# Shaping an antibody Fv against SwrAA

A histidine sits in a loop of the Bacillus swarming motility protein SwrAA, just ahead of a stretch that mixes acidic and hydrophobic side chains. This is the site our antibody Fv addresses.

Target sequence: MGKKSSTIRKKIFEQLFQEMKKRDNSLHLSNVRVYKGVQFFCIYLANYTEIKHIDEICKIVIEDFFQYLLNNQKQNGMSLSDMKKTISAIQEITNVSSCEHLFDFSLSNLSLWAKLK

Starting Fv: VH: QVQLQQPGAELVKPGASVKLSCKASGYTSNGYYMNWVKQRPGQGLEWIGNVFPGYGDINYNEKFKNKATLTVDTSSSTAYMQLSSLTSDDSAFYYCVRSQYIIFDYWGQGTLVTVSA VL: EIVMTQAAPSVPVTPGESVSISCRSSKSLRGAGGSSRLNWFLQRPGQSPQLLIYRASNRASGVPDRFSGSGSETAFTLRTSRVEAEDVGVYYCMQNLDYPLTFGSGTKLELK

Computed backbone of the complex, before any changes:
């Protein structure tokens, strides 16, 4: 789990989330469920990764977070719809290109749906 | 094309210091750590530490905290590692390695440091 | 500090054979999402290490599909099918869960 103190984790969370708010040009965070989902992402990063800066967020980070959400669905209370909206918002705010084949939630994306079961 | 250029060899005297360079090209450095790894000839690998350019974040393996000093010059895209108070135990290859999150994808060719009277 | 153990210092192999290389960690490498923070590298003679596998089972870009990784928690395996001459070298596992990052001692793959 994390080796960082709770004070350090809280500082990292605050730093990450403030930067996410600054970069939210399309106002994704005006949606309450997306707001909570992006908060949860920043908490996840602070608690379970060495990530401190928004520029460290890449495709693989977002993939690992999505797998975390799936593995902990009962505990996090997020529907699949909430997960999809949250991931899409994270991709846009962090500018992780969808051209890199990150996540396409269309019904035609068979490889993604296989991962979801 | 990602390249990490390191000088091939350094010959130094015991008790002196040496400053090793790693010039990065072919990518933007924001979002990537530069790591340093030691390998004595015919031996395994030891992680020394890393630096995140632009933010000044530095992490050291405690074993090397009093031996190595990591810096970066963002204007020249060059990472540096200074090794101090050199002894024969410091004779080794020293690699710079780019990482993003958990991915260590490009290694420099390494600099062979030889400490000889 | 997480200790990485590669019990076999070398593995002799005939070209075309399949071979497995083992790595163990002193602590579970399972990240919060269930993926393992384990990388595999190949260091060919006279070269710097090259990334083969990340997250225990994902091939790095440009790595032939004859390489595969498996395992979880504390026990991991790198497998290469149909060994070729270019596969000769020293294979290292590395954990990227906690600082300091640590490597296994290496397993040398040698042609018989």
């Amino acid at each position: 789990m994390g080796k960082k103190s709770s004070t350090i984790r809280k500082k990292i969370f605050e730093q990450l989330f403030q930067e996410m708010k600054k970069r939210d040009n399309s106002l994704h965070l005006s949606n309450v469920r997306v707001y909570k989902g992006v908060q949860f992402f920043c908490i996840y990063l602070a608690n379970y990764t060495e990530i401190k800066h928004i520029d460290e967020i890449c495709k693989i980070v977002i993939e690992d977070f999505f797998q975390y959400l799936l593995n902990n669905q009962k505990q996090n209370g997020m529907s699949l719809s909430d997960m999809k909206k949250t991931i899409s918002a994270i991709q846009e705010i962090t500018n992780v290109s969808s051209c890199e084949h990150l996540f396409d939630f269309s019904l035609s994306n068979l490889s993604l749906w296989a991962k979801l079961k | 094309q990602v390249q990490l250029q390191q000088p091939g060899a350094e010959l130094v005297k015991p008790g002196a210091s040496v400053k090793l360079s790693c010039k990065a090209s072919g990518y933007t450095s924001n979002g990537y750590y530069m790591n340093w790894v030691k390998q004595r000839p015919g031996q395994g690998l030891e992680w020394i530490g890393n630096v995140f350019p632009g933010y000044g974040d530095i992490n050291y393996n405690e074993k090397f905290k009093n031996k190595a000093t990591l810096t970066v010059d963002t204007s020249s895209s060059t990472a540096y590692m200074q090794l101090s108070s050199l002894t024969s135990d410091d004779s080794a290859f020293y690699y710079c390695v780019r990482s993003q999150y958990i991915i260590f994808d490009y290694w420099g060719q390494g600099t062979l440091v030889t400490v000889s009277a | 500090e997480i200790v990485m153990t590669q019990a076999a210092p070398s593995v002799p192999v005939t070209p075309g054979e399949s071979v497995s290389i083992s790595c163990r960690s002193s602590k579970s490498l399972r990240g919060a999402g269930g993926s393992s923070r384990l990388n595999w590298f190949l260091q060919r003679p006279g070269q710097s290490p090259q990334l083969l596998i990340y997250r225990a089972s994902n091939r790095a870009s440009g790595v032939p599909d004859r390489f595969s990784g498996s395992g979880s928690e504390t026990a991991f395996t790198l497998r290469t099918s149909r060994v070729e001459a270019e596969d000769v070298g020293v294979y290292y596992c590395m954990q990227n869960l906690d600082y300091p990052l640590t490597f296994g001692s290496g397993t040398k793959l040698e042609l018989k």

Binder residues carry H: for the heavy chain or L: for the light, target residues have no prefix, and numbering is sequential along each chain. All structures and binding outcomes here are calculated, not measured. Each candidate is built from, and compared with, the incumbent, the best design so far.

## L:N58->R

Predicted binding is unchanged by L:N58->R. The CDR-L2 asparagine has no lasting target contact, and arginine only grazes E63, forming no salt bridge despite the opposite charges. The starting design stays.

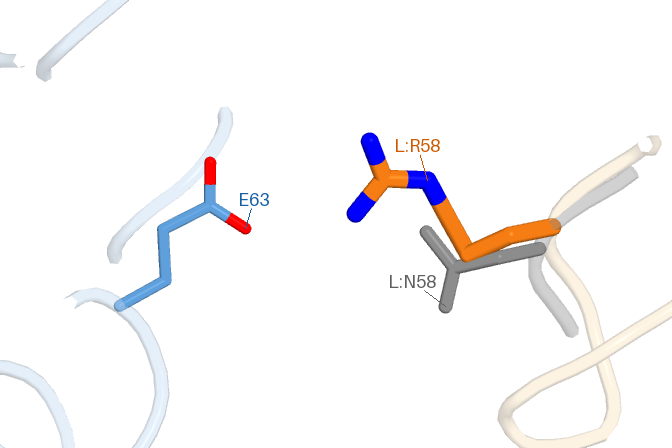
L:N58->R near target E63, with the old side chain gray, the new one orange and the target blue. Throughout, dashed lines are the polar contacts of just the one model drawn; the text follows the consensus of the predictions, so the two can differ.

## H:Y101->N and L:R30->F

Together, H:Y101->N and L:R30->F are strongly disfavored by the calculation. In the incumbent, H:Y101 of CDR-H3 lies against I51, I60, V61 and D64 and hydrogen-bonds to D64, whereas L:R30 of CDR-L1 merely brushes N71. Losing the ring is the likelier cause, but the candidate has no reliable pose to inspect and is dropped.

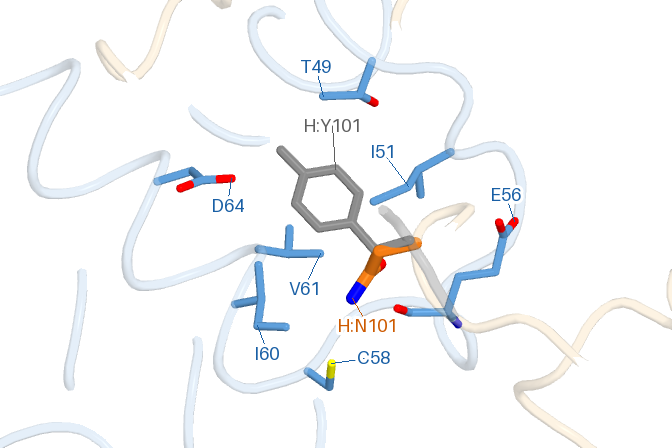
H:Y101->N among target I51, I60, V61 and D64.

## H:Y55->F and L:A32->R

H:Y55->F with L:A32->R gives a far poorer predicted binder, which is discarded. Phenylalanine lacks the hydroxyl that links H:Y55, in CDR-H2, to D55. Arginine may crowd Y48 and Y68, where the small CDR-L1 alanine nestles. Without a dependable pose, either explanation remains possible.

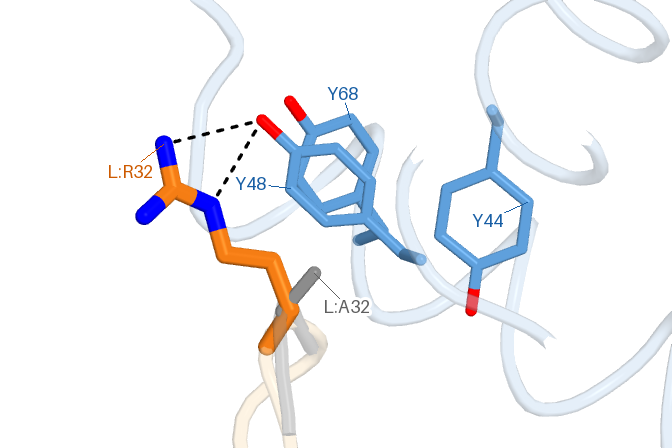
L:A32->R beside target Y44, Y48 and Y68.

## H:Y55->F and L:R55->F

Pairing H:Y55->F with L:R55->F is predicted to be very harmful. Besides the same hydroxyl, it removes a CDR-L2 arginine that rests on I60 and forms salt bridges with E63 and D64. Phenylalanine cannot replace that charge pairing, although the new pose is uncertain and neither mutation is tested alone. The incumbent stands.

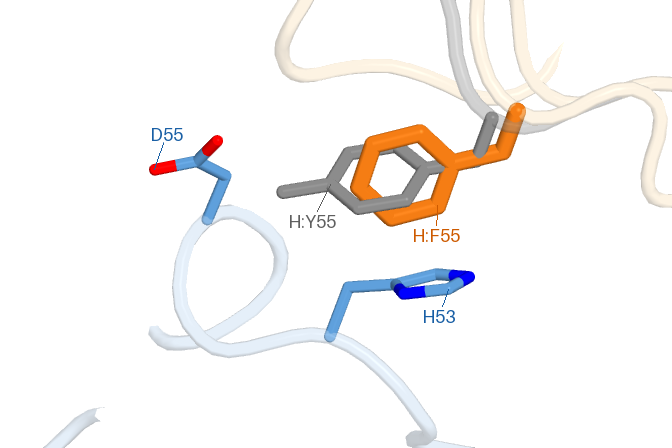
H:Y55->F near target H53 and D55, overlaid on the earlier design's pose.

## H:G54->K and H:Y101->H

Predicted binding is stronger with H:G54->K and H:Y101->H. Where the CDR-H2 glycine has no steady partner, lysine makes a salt bridge to D55, though it also approaches the positive R23. Histidine keeps a ring against I60 and V61 and a hydrogen bond to D64, while giving up I51. The salt bridge may explain the gain, but the credit cannot be divided. Both mutations carry forward.

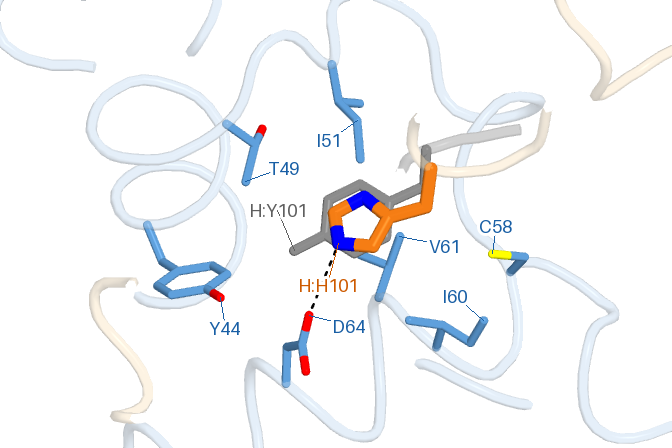
H:Y101->H among target I51, I60, V61 and D64.

## L:R30->S and L:L97->A

L:R30->S and L:L97->A are predicted to be harmless but bring no gain. Serine loses the faint touch on N71, and alanine in CDR-L3 skims M1 much as leucine does. A new hydrogen bond from L:R37 to the Y48 backbone makes no evident difference. Neither mutation is kept.

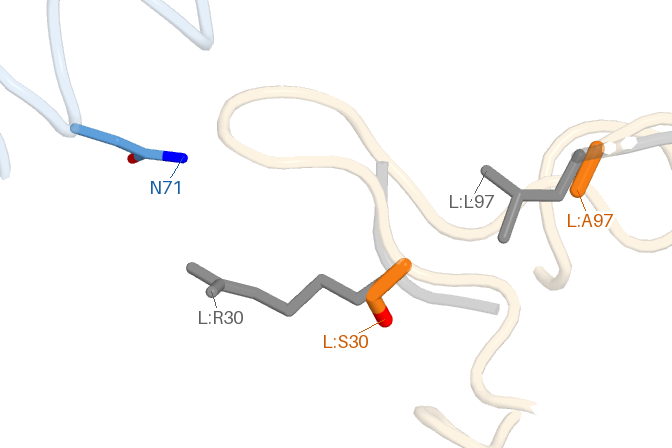
L:L97->A and L:R30->S, with target N71.

## H:Y33->R and L:Y99->L

The calculation favors H:Y33->R with L:Y99->L. In CDR-H1, tyrosine's hydrogen bond to E56 becomes a salt bridge, while the CDR-L3 leucine settles against E50, which its predecessor hardly reaches. H:N59 gains a hydrogen bond to K52, and H:H101 loses its bond to D64. Charge pairing and closer packing may both contribute, and this candidate becomes the incumbent.

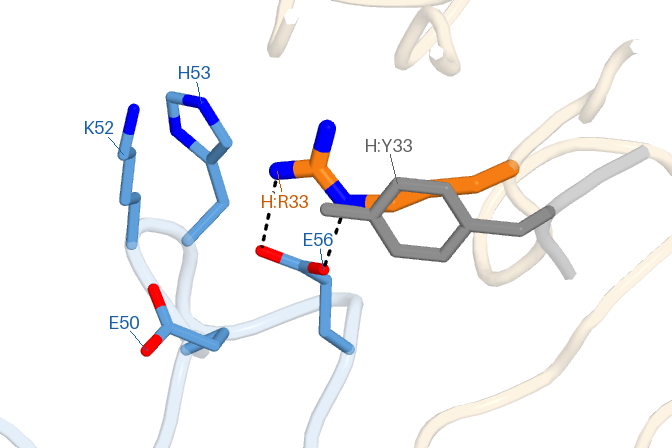
H:Y33->R with target E50, K52, H53 and E56.

## H:F52->H

On its own, H:F52->H is predicted to stabilize the complex. The CDR-H2 histidine preserves phenylalanine's packing against H53 and E56 and adds a hydrogen bond to D55, which parts from its bonds with H:K54 and H:Y55. H:K54 no longer sits close to R23, and H:R33 and H:I102 gain packing against E56 and E50, respectively. A ring that can also donate a hydrogen bond seems well suited to this acidic patch. The mutation is adopted.

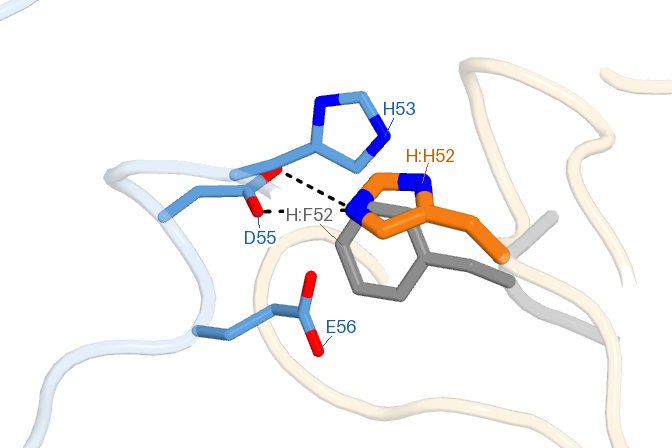
H:F52->H beside target H53, D55 and E56.

## H:H52->L and H:Q100->N

With H:H52->L and H:Q100->N, predicted binding is much weaker. Leucine still meets H53 and E56 but cannot hydrogen-bond to D55, and the shorter CDR-H3 amide no longer reaches C58. H:D57 also loses its hydrogen bond to H53. H:K54 and H:Y55 return to D55, apparently without compensating, and the incumbent remains.

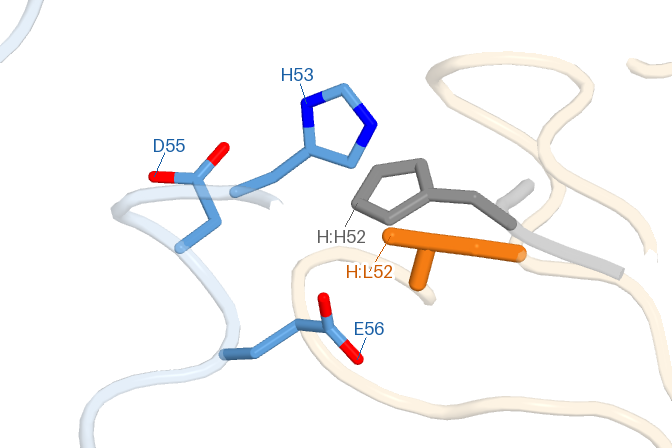
H:H52->L beside target H53, D55 and E56.

## L:S35->A and L:L97->I

The calculation is indifferent to L:S35->A with L:L97->I. Alanine forfeits the CDR-L1 serine's hydrogen bond to D64, and isoleucine slips away from M1. That bond may be dispensable, or offset by new CDR-H3 packing against I51 and I60. The pair is set aside.

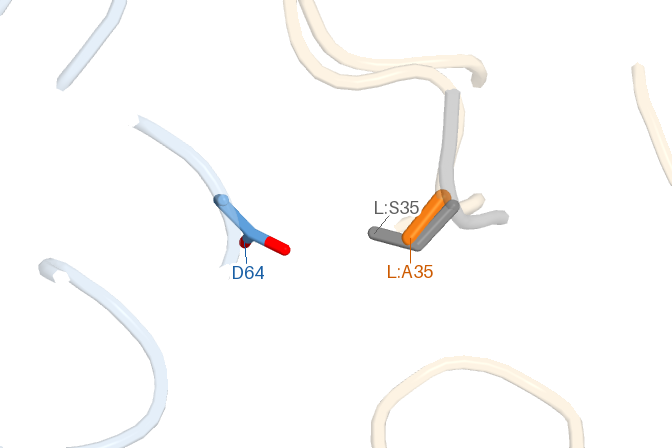
L:S35->A near target D64.

## H:H52->F and H:H101->D

H:H52->F and H:H101->D are predicted to destabilize the complex severely. The first reverses an earlier gain, removing the ring's bond to D55. Aspartate keeps histidine's contacts with I60 and V61 but loses T49 and puts negative charge beside D64. The pose shifts, plausibly in part through repulsion, and the candidate is rejected.

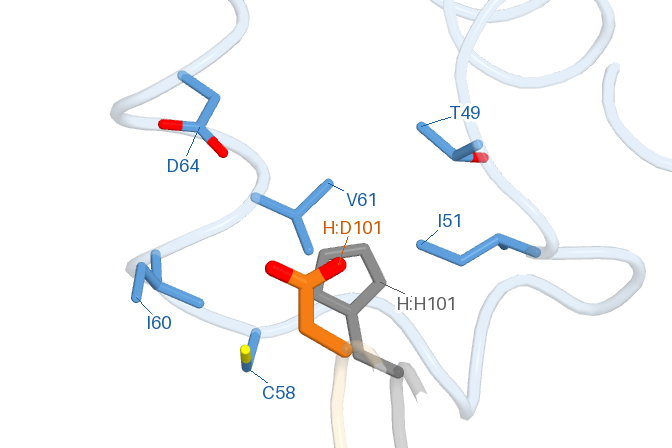
H:H101->D among target T49, I60, V61 and D64.

## H:I102->N and L:N96->W

Combining H:I102->N with L:N96->W leaves predicted binding about level. Asparagine in CDR-H3 retains only a trace of isoleucine's contact with E50. In CDR-L3, tryptophan finds no steady partner despite its size, losing a marginal touch on M1. Hydrogen bonds gained elsewhere, to D64 and N71, may balance the losses. The incumbent holds.

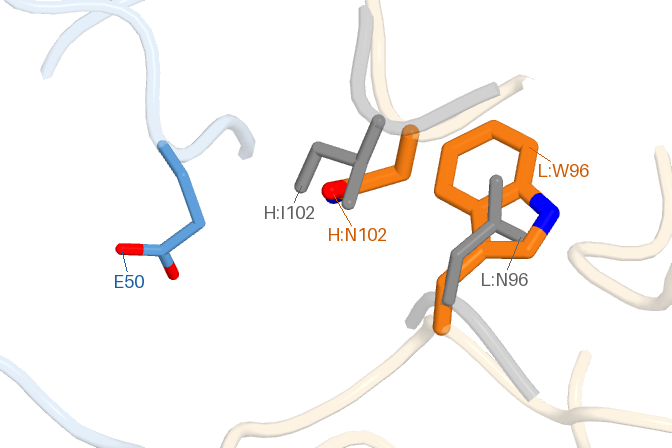
H:I102->N and L:N96->W, with target E50.

## L:R30->K and L:L97->Y

L:R30->K plus L:L97->Y is neither a better nor a poorer predicted binder. Tyrosine makes fuller contact with M1 than leucine does, while lysine leaves N71. Packing elsewhere is both gained and lost. These two positions again appear tolerant, and nothing is carried forward.

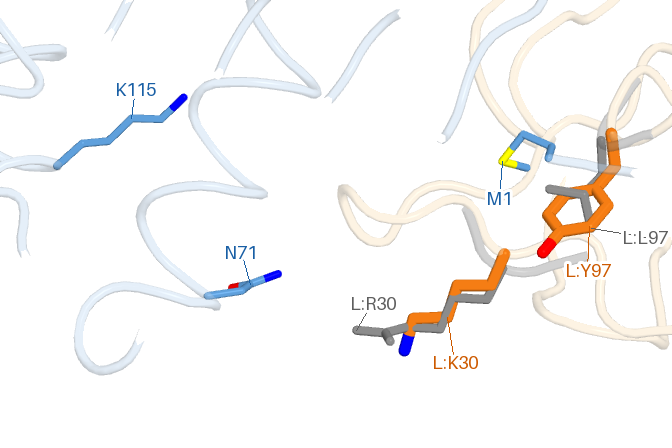
L:L97->Y and L:R30->K, with target M1, N71 and K115.

## H:R33->Q and L:S35->K

The calculation disfavors H:R33->Q with L:S35->K. Glutamine reduces the E56 salt bridge to a hydrogen bond, and lysine only skirts D64, where serine forms a bond. H:H52 also loses its hold on H53 and D55. Since an earlier candidate tolerates losing the serine, suspicion falls on the missing arginine, though lysine's bulk could contribute. Both mutations are dropped.

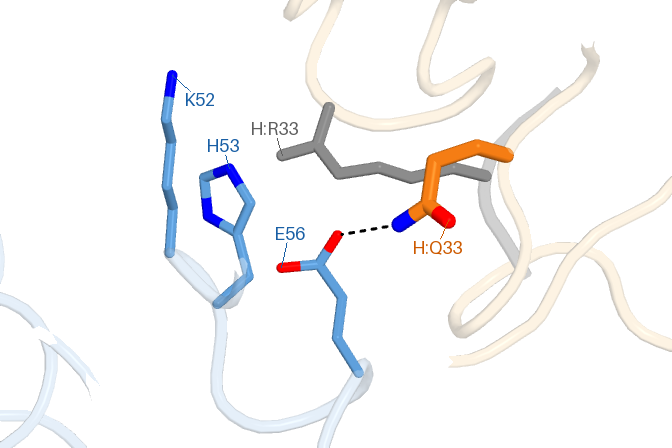
H:R33->Q with target K52, H53 and E56.

## H:H101->Y and L:L97->I

H:H101->Y with L:L97->I is predicted to be neutral. Tyrosine keeps the contacts with T49, I60 and V61, adds C58 and hydrogen-bonds to D64, while isoleucine again leaves M1. Lost packing at E56 and E50 may cancel the additions. Either ring seems acceptable here, and the incumbent is retained.

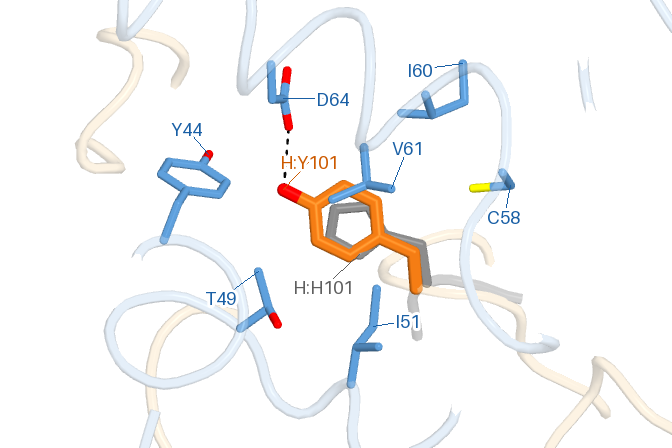
H:H101->Y among target T49, C58, I60, V61 and D64.

## The resulting design

The best design is the incumbent established by H:F52->H, which also carries H:Y33->R, H:G54->K, H:Y101->H and L:Y99->L. It is a far better predicted binder than the start, with a confidently modelled interface.

Final Fv: VH: QVQLQQPGAELVKPGASVKLSCKASGYTSNGYRMNWVKQRPGQGLEWIGNVHPKYGDINYNEKFKNKATLTVDTSSSTAYMQLSSLTSDDSAFYYCVRSQHIIFDYWGQGTLVTVSA VL: EIVMTQAAPSVPVTPGESVSISCRSSKSLRGAGGSSRLNWFLQRPGQSPQLLIYRASNRASGVPDRFSGSGSETAFTLRTSRVEAEDVGVYYCMQNLDLPLTFGSGTKLELK

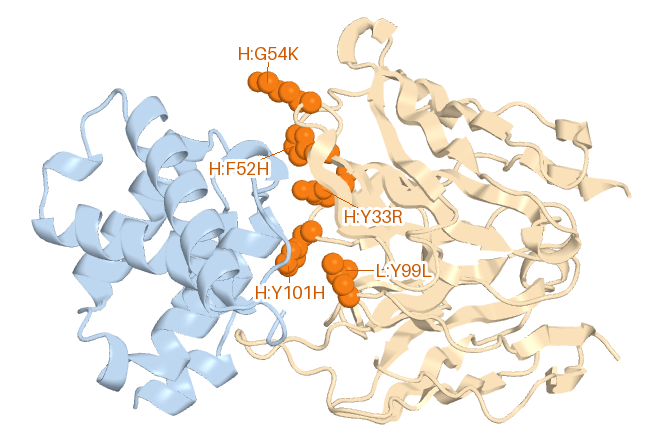
The final complex, with SwrAA pale blue, the Fv pale orange and the mutated side chains as orange spheres.

## What SwrAA wants from a binder

The predictions favor positive charges and hydrogen-bond donors that engage the target's acids directly. The clearest case, tested alone, is histidine at H:52, which lies against H53 and E56 while bonding to D55. Paired mutations also support arginine at H:33 for E56 and at L:55 for E63 and D64. H:K54 and L:L99 arrive in favored pairs, but neither has a prominent contact in the final model.

Around C58, I60 and V61, the favored designs place glutamine at H:100 and a polar ring, histidine or tyrosine, at H:101. They also keep tyrosine at H:55 against H53 and a small alanine at L:32 against Y48 and Y68.

With the caution due to paired mutations, the calculations argue against asparagine or aspartate at H:101, leucine at H:52, phenylalanine at H:55, arginine at L:32, and removing either salt-bridging arginine. Changes at the fringe, in L:30, L:58, L:96 and L:97, offer no predicted gain.